The target is a PD(D/E)XK endonuclease domain-containing protein from Halobacteria: MKVGLSVSVPFGDSDRYDLLVDDYETLYRVQCKTGSWVNGSIRFNLYSSTVEESGRVDTDYTPDEIDAYAVYSPKTEHVYWVPIGDTGNGEMRLRVEDPHPKAPKSRINWAEEYRLTEQII

The starting binder is a nanobody: QVQLVESGGGLVQAGGSLRLSCAASGINIRFNVMAWYRQDPGKQRALVARIFPSGNPEYDDSVKGRFTISRDNAKNTVHLQMNSLKPEDTAVYYCNAEDRFPKKDYWGQGTQVTVSS

Predicted structure:
Amino acid sequence: MKVGLSVSVPFGDSDRYDLLVDDYETLYRVQCKTGSWVNGSIRFNLYSSTVEESGRVDTDYTPDEIDAYAVYSPKTEHVYWVPIGDTGNGEMRLRVEDPHPKAPKSRINWAEEYRLTEQII
Amino acid sequence: QVQLVESGGGLVQAGGSLRLSCAASGINIRFNVMAWYRQDPGKQRALVARIFPSGNPEYDDSVKGRFTISRDNAKNTVHLQMNSLKPEDTAVYYCNAEDRFPKKDYWGQGTQVTVSS
Repeated sequence: MKVGLSVSVPFGDSDRYDLLVDDYETLYRVQCKTGSWVNGSIRFNLYSSTVEESGRVDTDYTPDEIDAYAVYSPKTEHVYWVPIGDTGNGEMRLRVEDPHPKAPKSRINWAEEYRLTEQII
Repeated sequence: QVQLVESGGGLVQAGGSLRLSCAASGINIRFNVMAWYRQDPGKQRALVARIFPSGNPEYDDSVKGRFTISRDNAKNTVHLQMNSLKPEDTAVYYCNAEDRFPKKDYWGQGTQVTVSS
């Protein structure tokens, strides 16, 4: 088995992924995002936005279009690999700092569970 | 076809050490959560240790400080260093890979660890 990664950029702009990442077992269609810092979490959108005649249109990414997000956080200076199957709708937040003790109970997506040790973007 | 092959199990005296290895093929472990589980007779598999793509580990409380999980992405292998073994550690140990696309768990065949008093 080859180890390491091969990264390609698609020719043209009709595909909804930014990169192809090949780990020599699986080819991943990857959407790149820059995460914003919100209350100790990294936030990124699960959709693209376009401006059309009718105004702004937000279009969710689907498993038919992409396999994963590669999320860069300027705050942490790390890249996070988030499979589309782990995402919900609209936005996702990756928790970095401990939540407030009185915060509502909810499932926590810890950023450290998604962090890559190797730079791919 | 994904295959996980465990090795390194066996019989060891209490207080001894074993190093389990999991060689993966048909899957690149780089983007996957890898884990070791144990199964006692008549029971469901229980998590022993997990290692995320970041290299950060999680351990069951009963093995903290004694076991170390590690990954070697270059060799496509995962290890469990088992130190200060106790008779209670006797079980079949399974390597697990959670493939994130398609989302599916893969399991090895298991390796027996037997710790004698």

The target site combines hydrophobic and aromatic residues (Val3, Leu5, Val21, Tyr28, Trp81, Pro83, Tyr114, Leu116, Ile120) with acidic ones (Asp23, Glu25, Asp67, Asp86, Glu112, Glu113). Numbering runs sequentially along each chain, not by an antibody scheme.

All structures and outcomes here are computed predictions, and real binding may differ. Each mutant is made from, and compared with, the best design so far, called the template.

Problem: After F101I in CDR3, is the binder predicted to attach better than before?

Solution: Yes, it is predicted to attach better, and this mutant becomes the template. The starting design has no reliable placement on the target, whereas Ile101 rests against the target's Tyr28, Asp67, Trp81 and Pro83. A compact, branched side chain may fit this largely hydrophobic patch better than a phenyl ring.

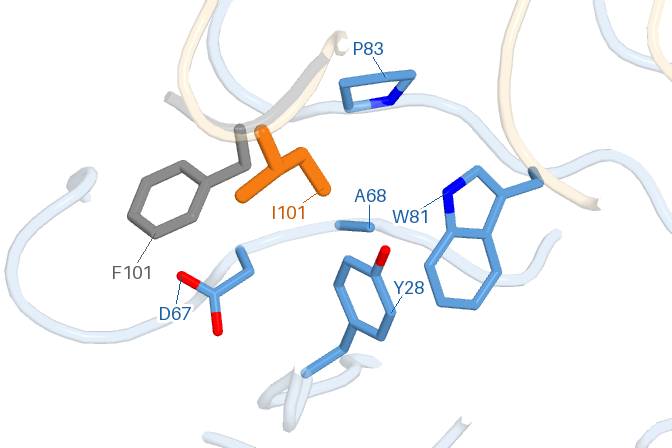
F101I, with the old side chain in gray, the new one in orange, and target residues Tyr28, Asp67, Trp81 and Pro83 in blue. These views use one predicted model apiece and draw its polar contacts as dashes; the discussion ignores those that don't recur across predictions.

Problem: What would you expect R100I, in CDR3, to do to binding strength?

Solution: It is expected to weaken binding greatly, so the template stays. Arg100 lies against the target's Pro83 and Tyr114 and forms a salt bridge with Asp86. With isoleucine the binder's placement becomes uncertain, plausibly because both reach and charge are gone.

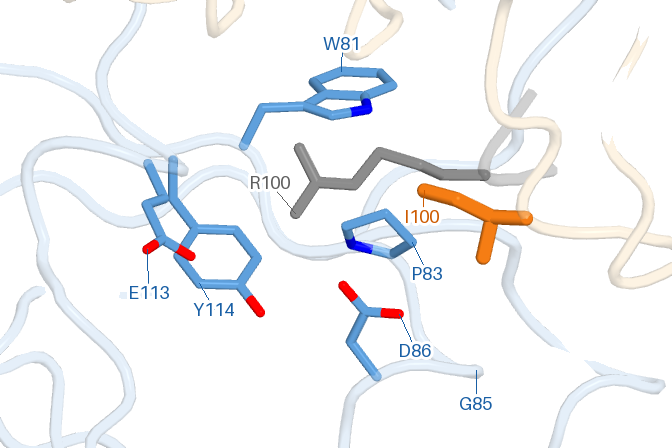
R100I laid onto the template's pose, near target Pro83, Asp86 and Tyr114.

Problem: Does F52M, in CDR2, compromise predicted recognition of the target?

Solution: Yes, severely, and the mutation is dropped. Phe52 leans on the target's Glu113, while the methionine mutant has no dependable binding mode. A flat, rigid ring may offer support that a flexible chain cannot.

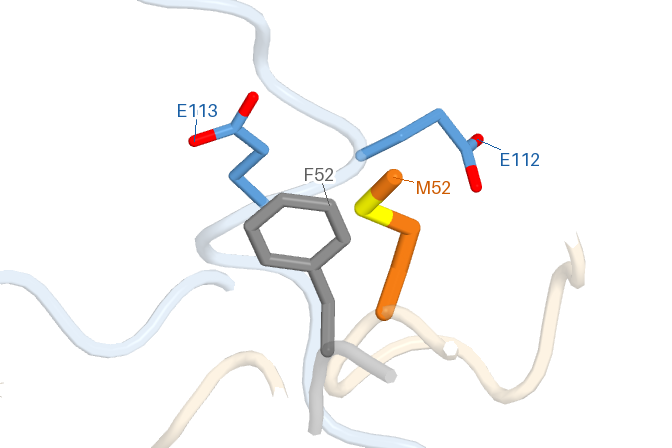
F52M beside target Glu112 and Glu113.

Problem: How does predicted affinity change with R30L in CDR1 and S54A in CDR2 together?

Solution: Predicted affinity rises, and both mutations enter the template. Arg30 touches the target's Leu5 and pairs with Glu118; Leu30 gives up that salt bridge and sits among the nonpolar Val3, Leu5 and Ile120. Ala54 stays against the target's Arg115 but, in this model, lacks the hydrogen bonds Ser54 makes to the backbones of Glu112 and Arg115. The binder's Asn73 also gains a contact with target Val3. Hydrophobic packing may outweigh the lost polar bonds, but neither mutation can be credited alone.

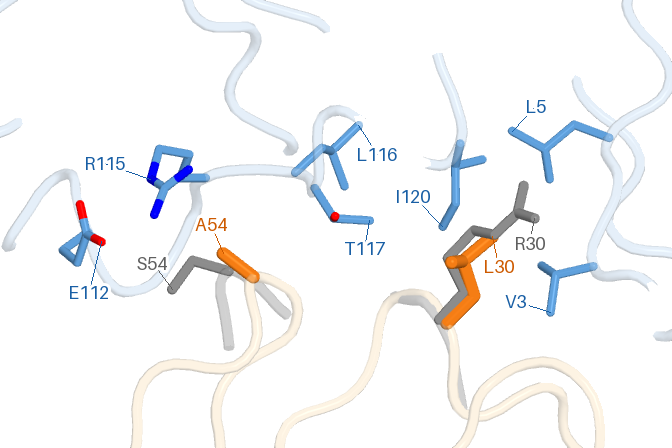
R30L and S54A with target Val3, Leu5, Glu112, Arg115 and Ile120.

Problem: Is the binder predicted to attach better after F52V in CDR2?

Solution: No, it is predicted to attach far less well, and Phe52 stays. The model can no longer place the binder with confidence. Valine is hydrophobic but probably too short to replace the ring against target Glu113.

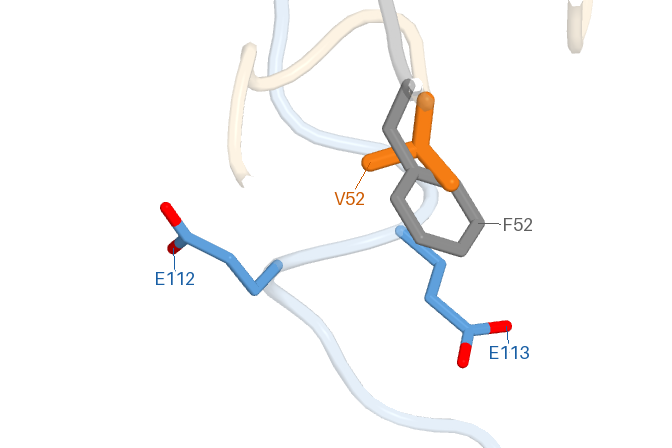
F52V laid onto the template's pose, beside target Glu112 and Glu113.

Problem: What, if anything, would you expect F52H to do to binding?

Solution: Predicted binding weakens sharply, so the template is unchanged. Histidine keeps a flat ring where Phe52 meets target Glu113, yet no reliable complex emerges. Its ring may be too small or too polar.

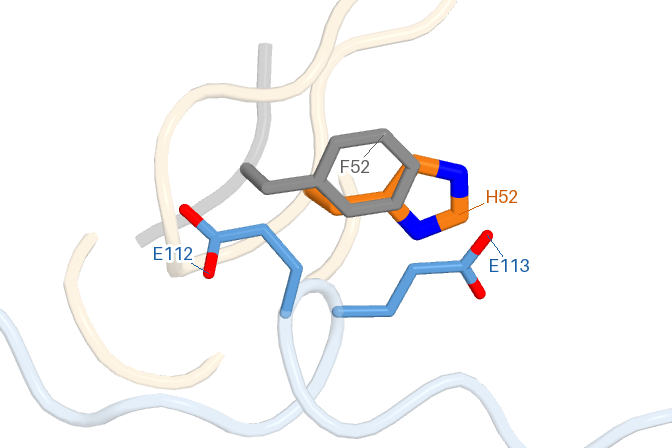
F52H next to target Glu112 and Glu113.

Problem: Does K103R, in CDR3, compromise modelled recognition?

Solution: No, modelled recognition is about the same, and the template keeps Lys103. Both side chains form a salt bridge with the target's Asp86, suggesting that either positive group serves. The contact between binder Asn73 and target Val3 disappears without evident cost.

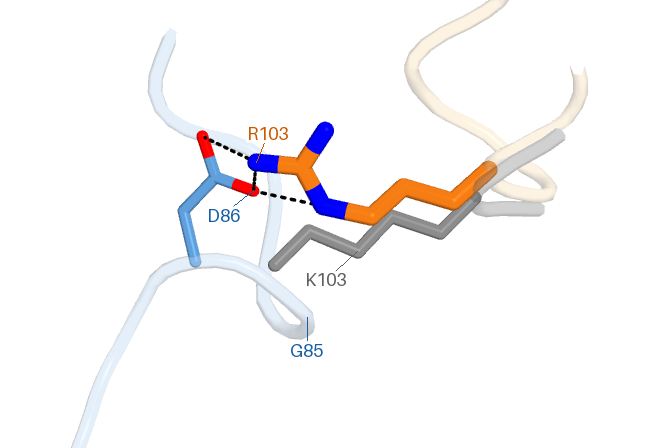
K103R with target Gly85 and Asp86.

Problem: What happens to predicted affinity with L30I in CDR1?

Solution: Predicted affinity holds roughly steady, and Leu30 is retained. Isoleucine still touches the target's Leu5 but not Val3 or Ile120, and binder Asn73 again parts from Val3. The contacts do not explain why these losses matter so little.

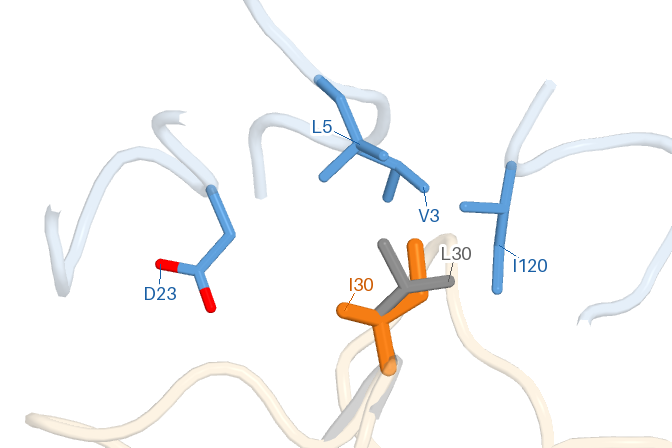
L30I among target Val3, Leu5, Asp23 and Ile120.

Problem: With F31M in CDR1 and R100Q in CDR3, is the binder predicted to attach better?

Solution: No, predicted attachment is far poorer, and neither mutation is kept. In the template, Phe31 nestles among the target's Leu5, Asp23, Tyr28, Trp81 and Leu116, while Arg100 contacts Pro83, Tyr114 and Asp86. The mutant has no trustworthy placement. Losing the ring, the charge or both could be responsible.

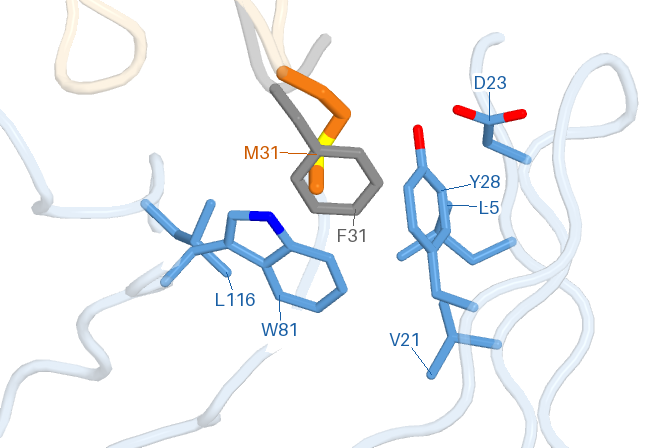
F31M laid onto the template's pose, among target Leu5, Tyr28, Trp81 and Leu116.

Problem: What would you expect L30Y, in CDR1, to do to binding strength?

Solution: It is expected to strengthen binding, and Tyr30 joins the template. Tyrosine keeps leucine's contacts with the target's Val3, Leu5 and Ile120, reaches Leu116, and hydrogen-bonds to the backbone of Thr117. A large ring with a polar tip seems to suit a hydrophobic patch bordered by accessible backbone.

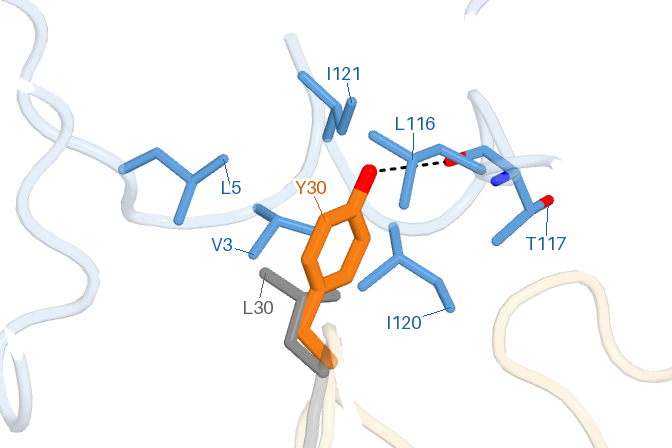
L30Y with target Val3, Leu5, Leu116, Thr117 and Ile120.

Problem: Do F31Y in CDR1 and F52K in CDR2 together compromise predicted recognition?

Solution: Yes, badly, and both are discarded. The template has Phe31 in its mostly hydrophobic pocket, here including target Val21, and Phe52 against target Glu113; the mutant cannot be placed reliably. A buried hydroxyl at 31 may be costly, but the earlier mutants at 52 suggest that losing Phe52 could suffice, even with lysine's charge opposite a glutamate.

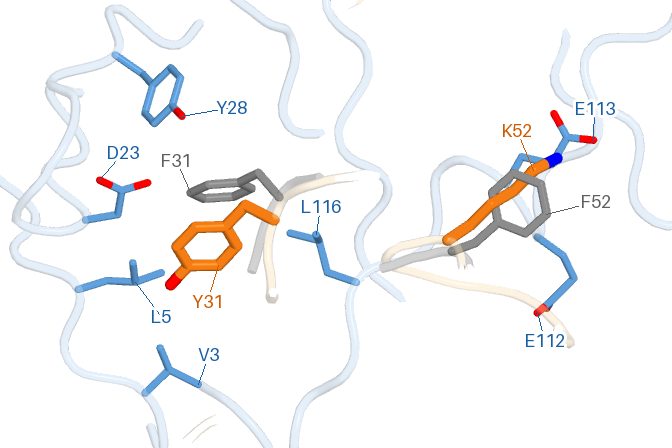
F31Y and F52K laid onto the template's pose, with target Leu5, Asp23, Tyr28, Glu113 and Leu116.

Problem: How does predicted affinity respond to Y30R in CDR1 plus K104R in CDR3?

Solution: Predicted affinity falls steeply, and the template stands. Tyr30 supplies hydrophobic packing and the bond to target Thr117, whereas Lys104 has no consistent target contact. The mutant's binding mode is uncertain. Losing tyrosine looks the likelier cause, but an earlier template docks with Arg30, so K104R or the combination may contribute.

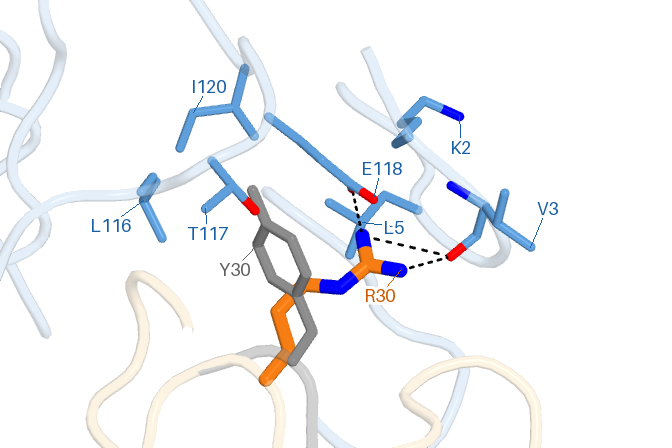
Y30R near target Val3, Leu5, Thr117, Glu118 and Ile120.

Problem: After R100F in CDR3, does the modelled binder attach better?

Solution: No, modelled attachment is much worse, and Arg100 remains. In this template the arginine lies along the target's Pro83 and Tyr114 and hydrogen-bonds to the backbone of Glu113. A phenyl ring cannot donate that bond, which may be why no convincing complex forms.

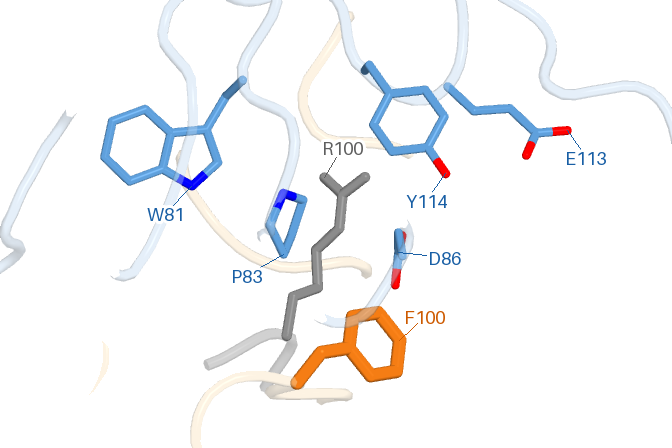
R100F laid onto the template's pose, near target Pro83, Glu113 and Tyr114.

Problem: What effect on binding would you expect from R100L?

Solution: Binding is predicted to weaken greatly, and the mutation is set aside. Arginine's contacts with target Pro83, Glu113 and Tyr114 give way to an uncertain placement. Leucine fares like isoleucine and phenylalanine, suggesting that hydrophobic bulk alone is insufficient in this acidic neighbourhood.

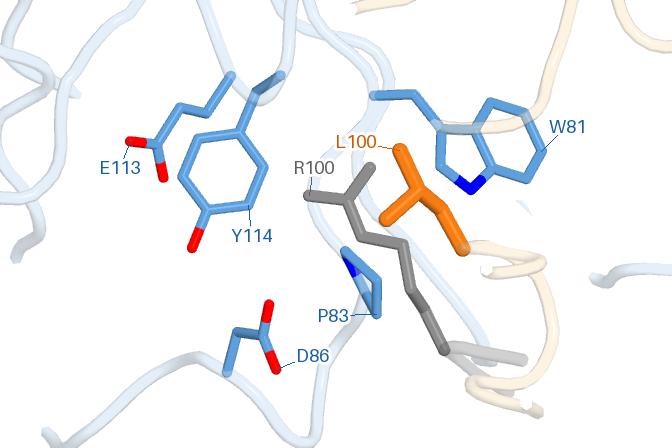
R100L with target Pro83, Asp86, Glu113 and Tyr114.

Problem: Does P102R, in CDR3, compromise predicted recognition?

Solution: No, predicted recognition improves, and Arg102 is carried forward. Proline makes no lasting contact with the target, while arginine hydrogen-bonds to its Thr26. That bond may account for the gain, perhaps helped by extra positive charge near an acidic surface.

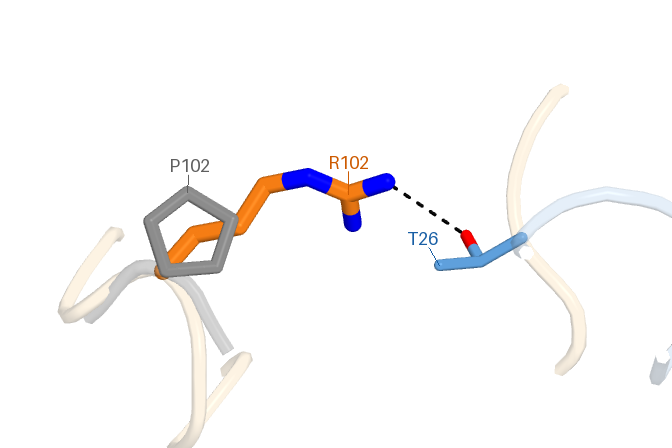
P102R beside target Thr26.

Problem: What change in predicted affinity follows from P53M in CDR2?

Solution: Predicted affinity stays about level, so the template keeps Pro53. Proline only grazes the target's Glu113, Arg115, Leu116 and Thr117, whereas methionine settles against Trp81, Tyr114 and Leu116. However, the salt bridge from binder Lys103 to target Asp86 is lost, possibly cancelling the gain.

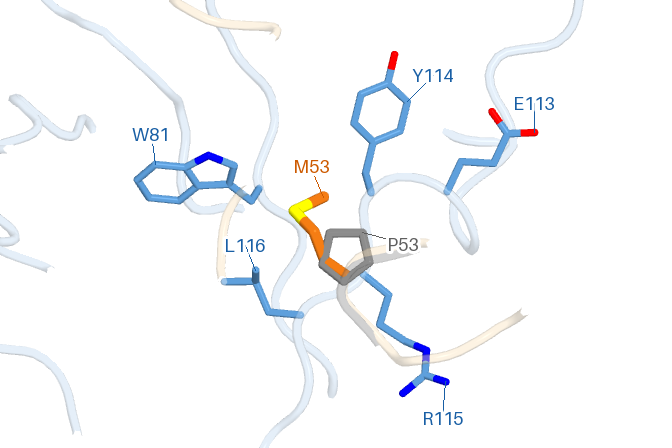
P53M with target Trp81, Tyr114 and Leu116.

The best design overall carries R30Y, S54A, F101I and P102R relative to the start. It is predicted to bind far better, with a confidently modelled interface.

Its sequence is: QVQLVESGGGLVQAGGSLRLSCAASGINIYFNVMAWYRQDPGKQRALVARIFPAGNPEYDDSVKGRFTISRDNAKNTVHLQMNSLKPEDTAVYYCNAEDRIRKKDYWGQGTQVTVSS

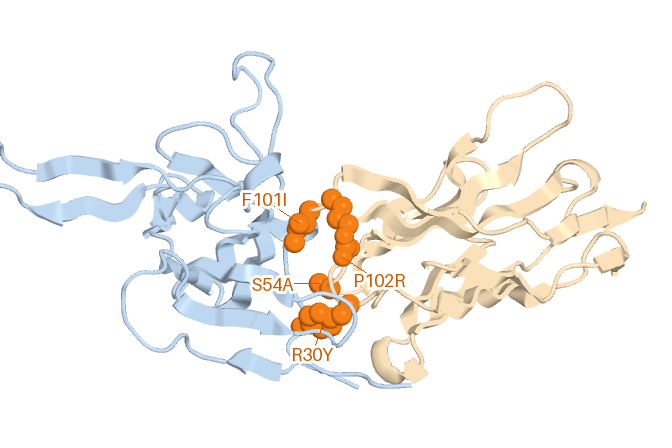
The final complex, with the target in pale blue, the binder in pale orange, and side chains that differ from the start as orange spheres.

Against this target, the predictions favor a hydrophobic centre flanked by positive and hydrogen-bonding groups. In CDR1, they favor tyrosine at 30, covering target Leu5 and Leu116 and bonding to the Thr117 backbone. Phe31 fills the pocket formed by target Leu5, Val21, Tyr28, Trp81 and Leu116, although no mutant tests it alone. In CDR2, they favor phenylalanine at 52 against target Glu113. Position 53 accepts proline or methionine, and the small Ala54, also never tested alone, makes a backbone hydrogen bond with target Arg115 in the final model.

In CDR3, the predictions favor Arg100, which lies on target Pro83 and Tyr114 and finally pairs with Glu113, and the branched Ile101 against target Tyr28 and Trp81. They also favor Arg102 reaching target Thr26, and either lysine or arginine at 103 for target Asp86.

They argue against phenylalanine at 101, against hydrophobic replacements for Arg100, and against exchanging Phe52 for a smaller, more flexible or more polar side chain. Judge each mutation across the whole interface, since added contacts do not always raise predicted affinity.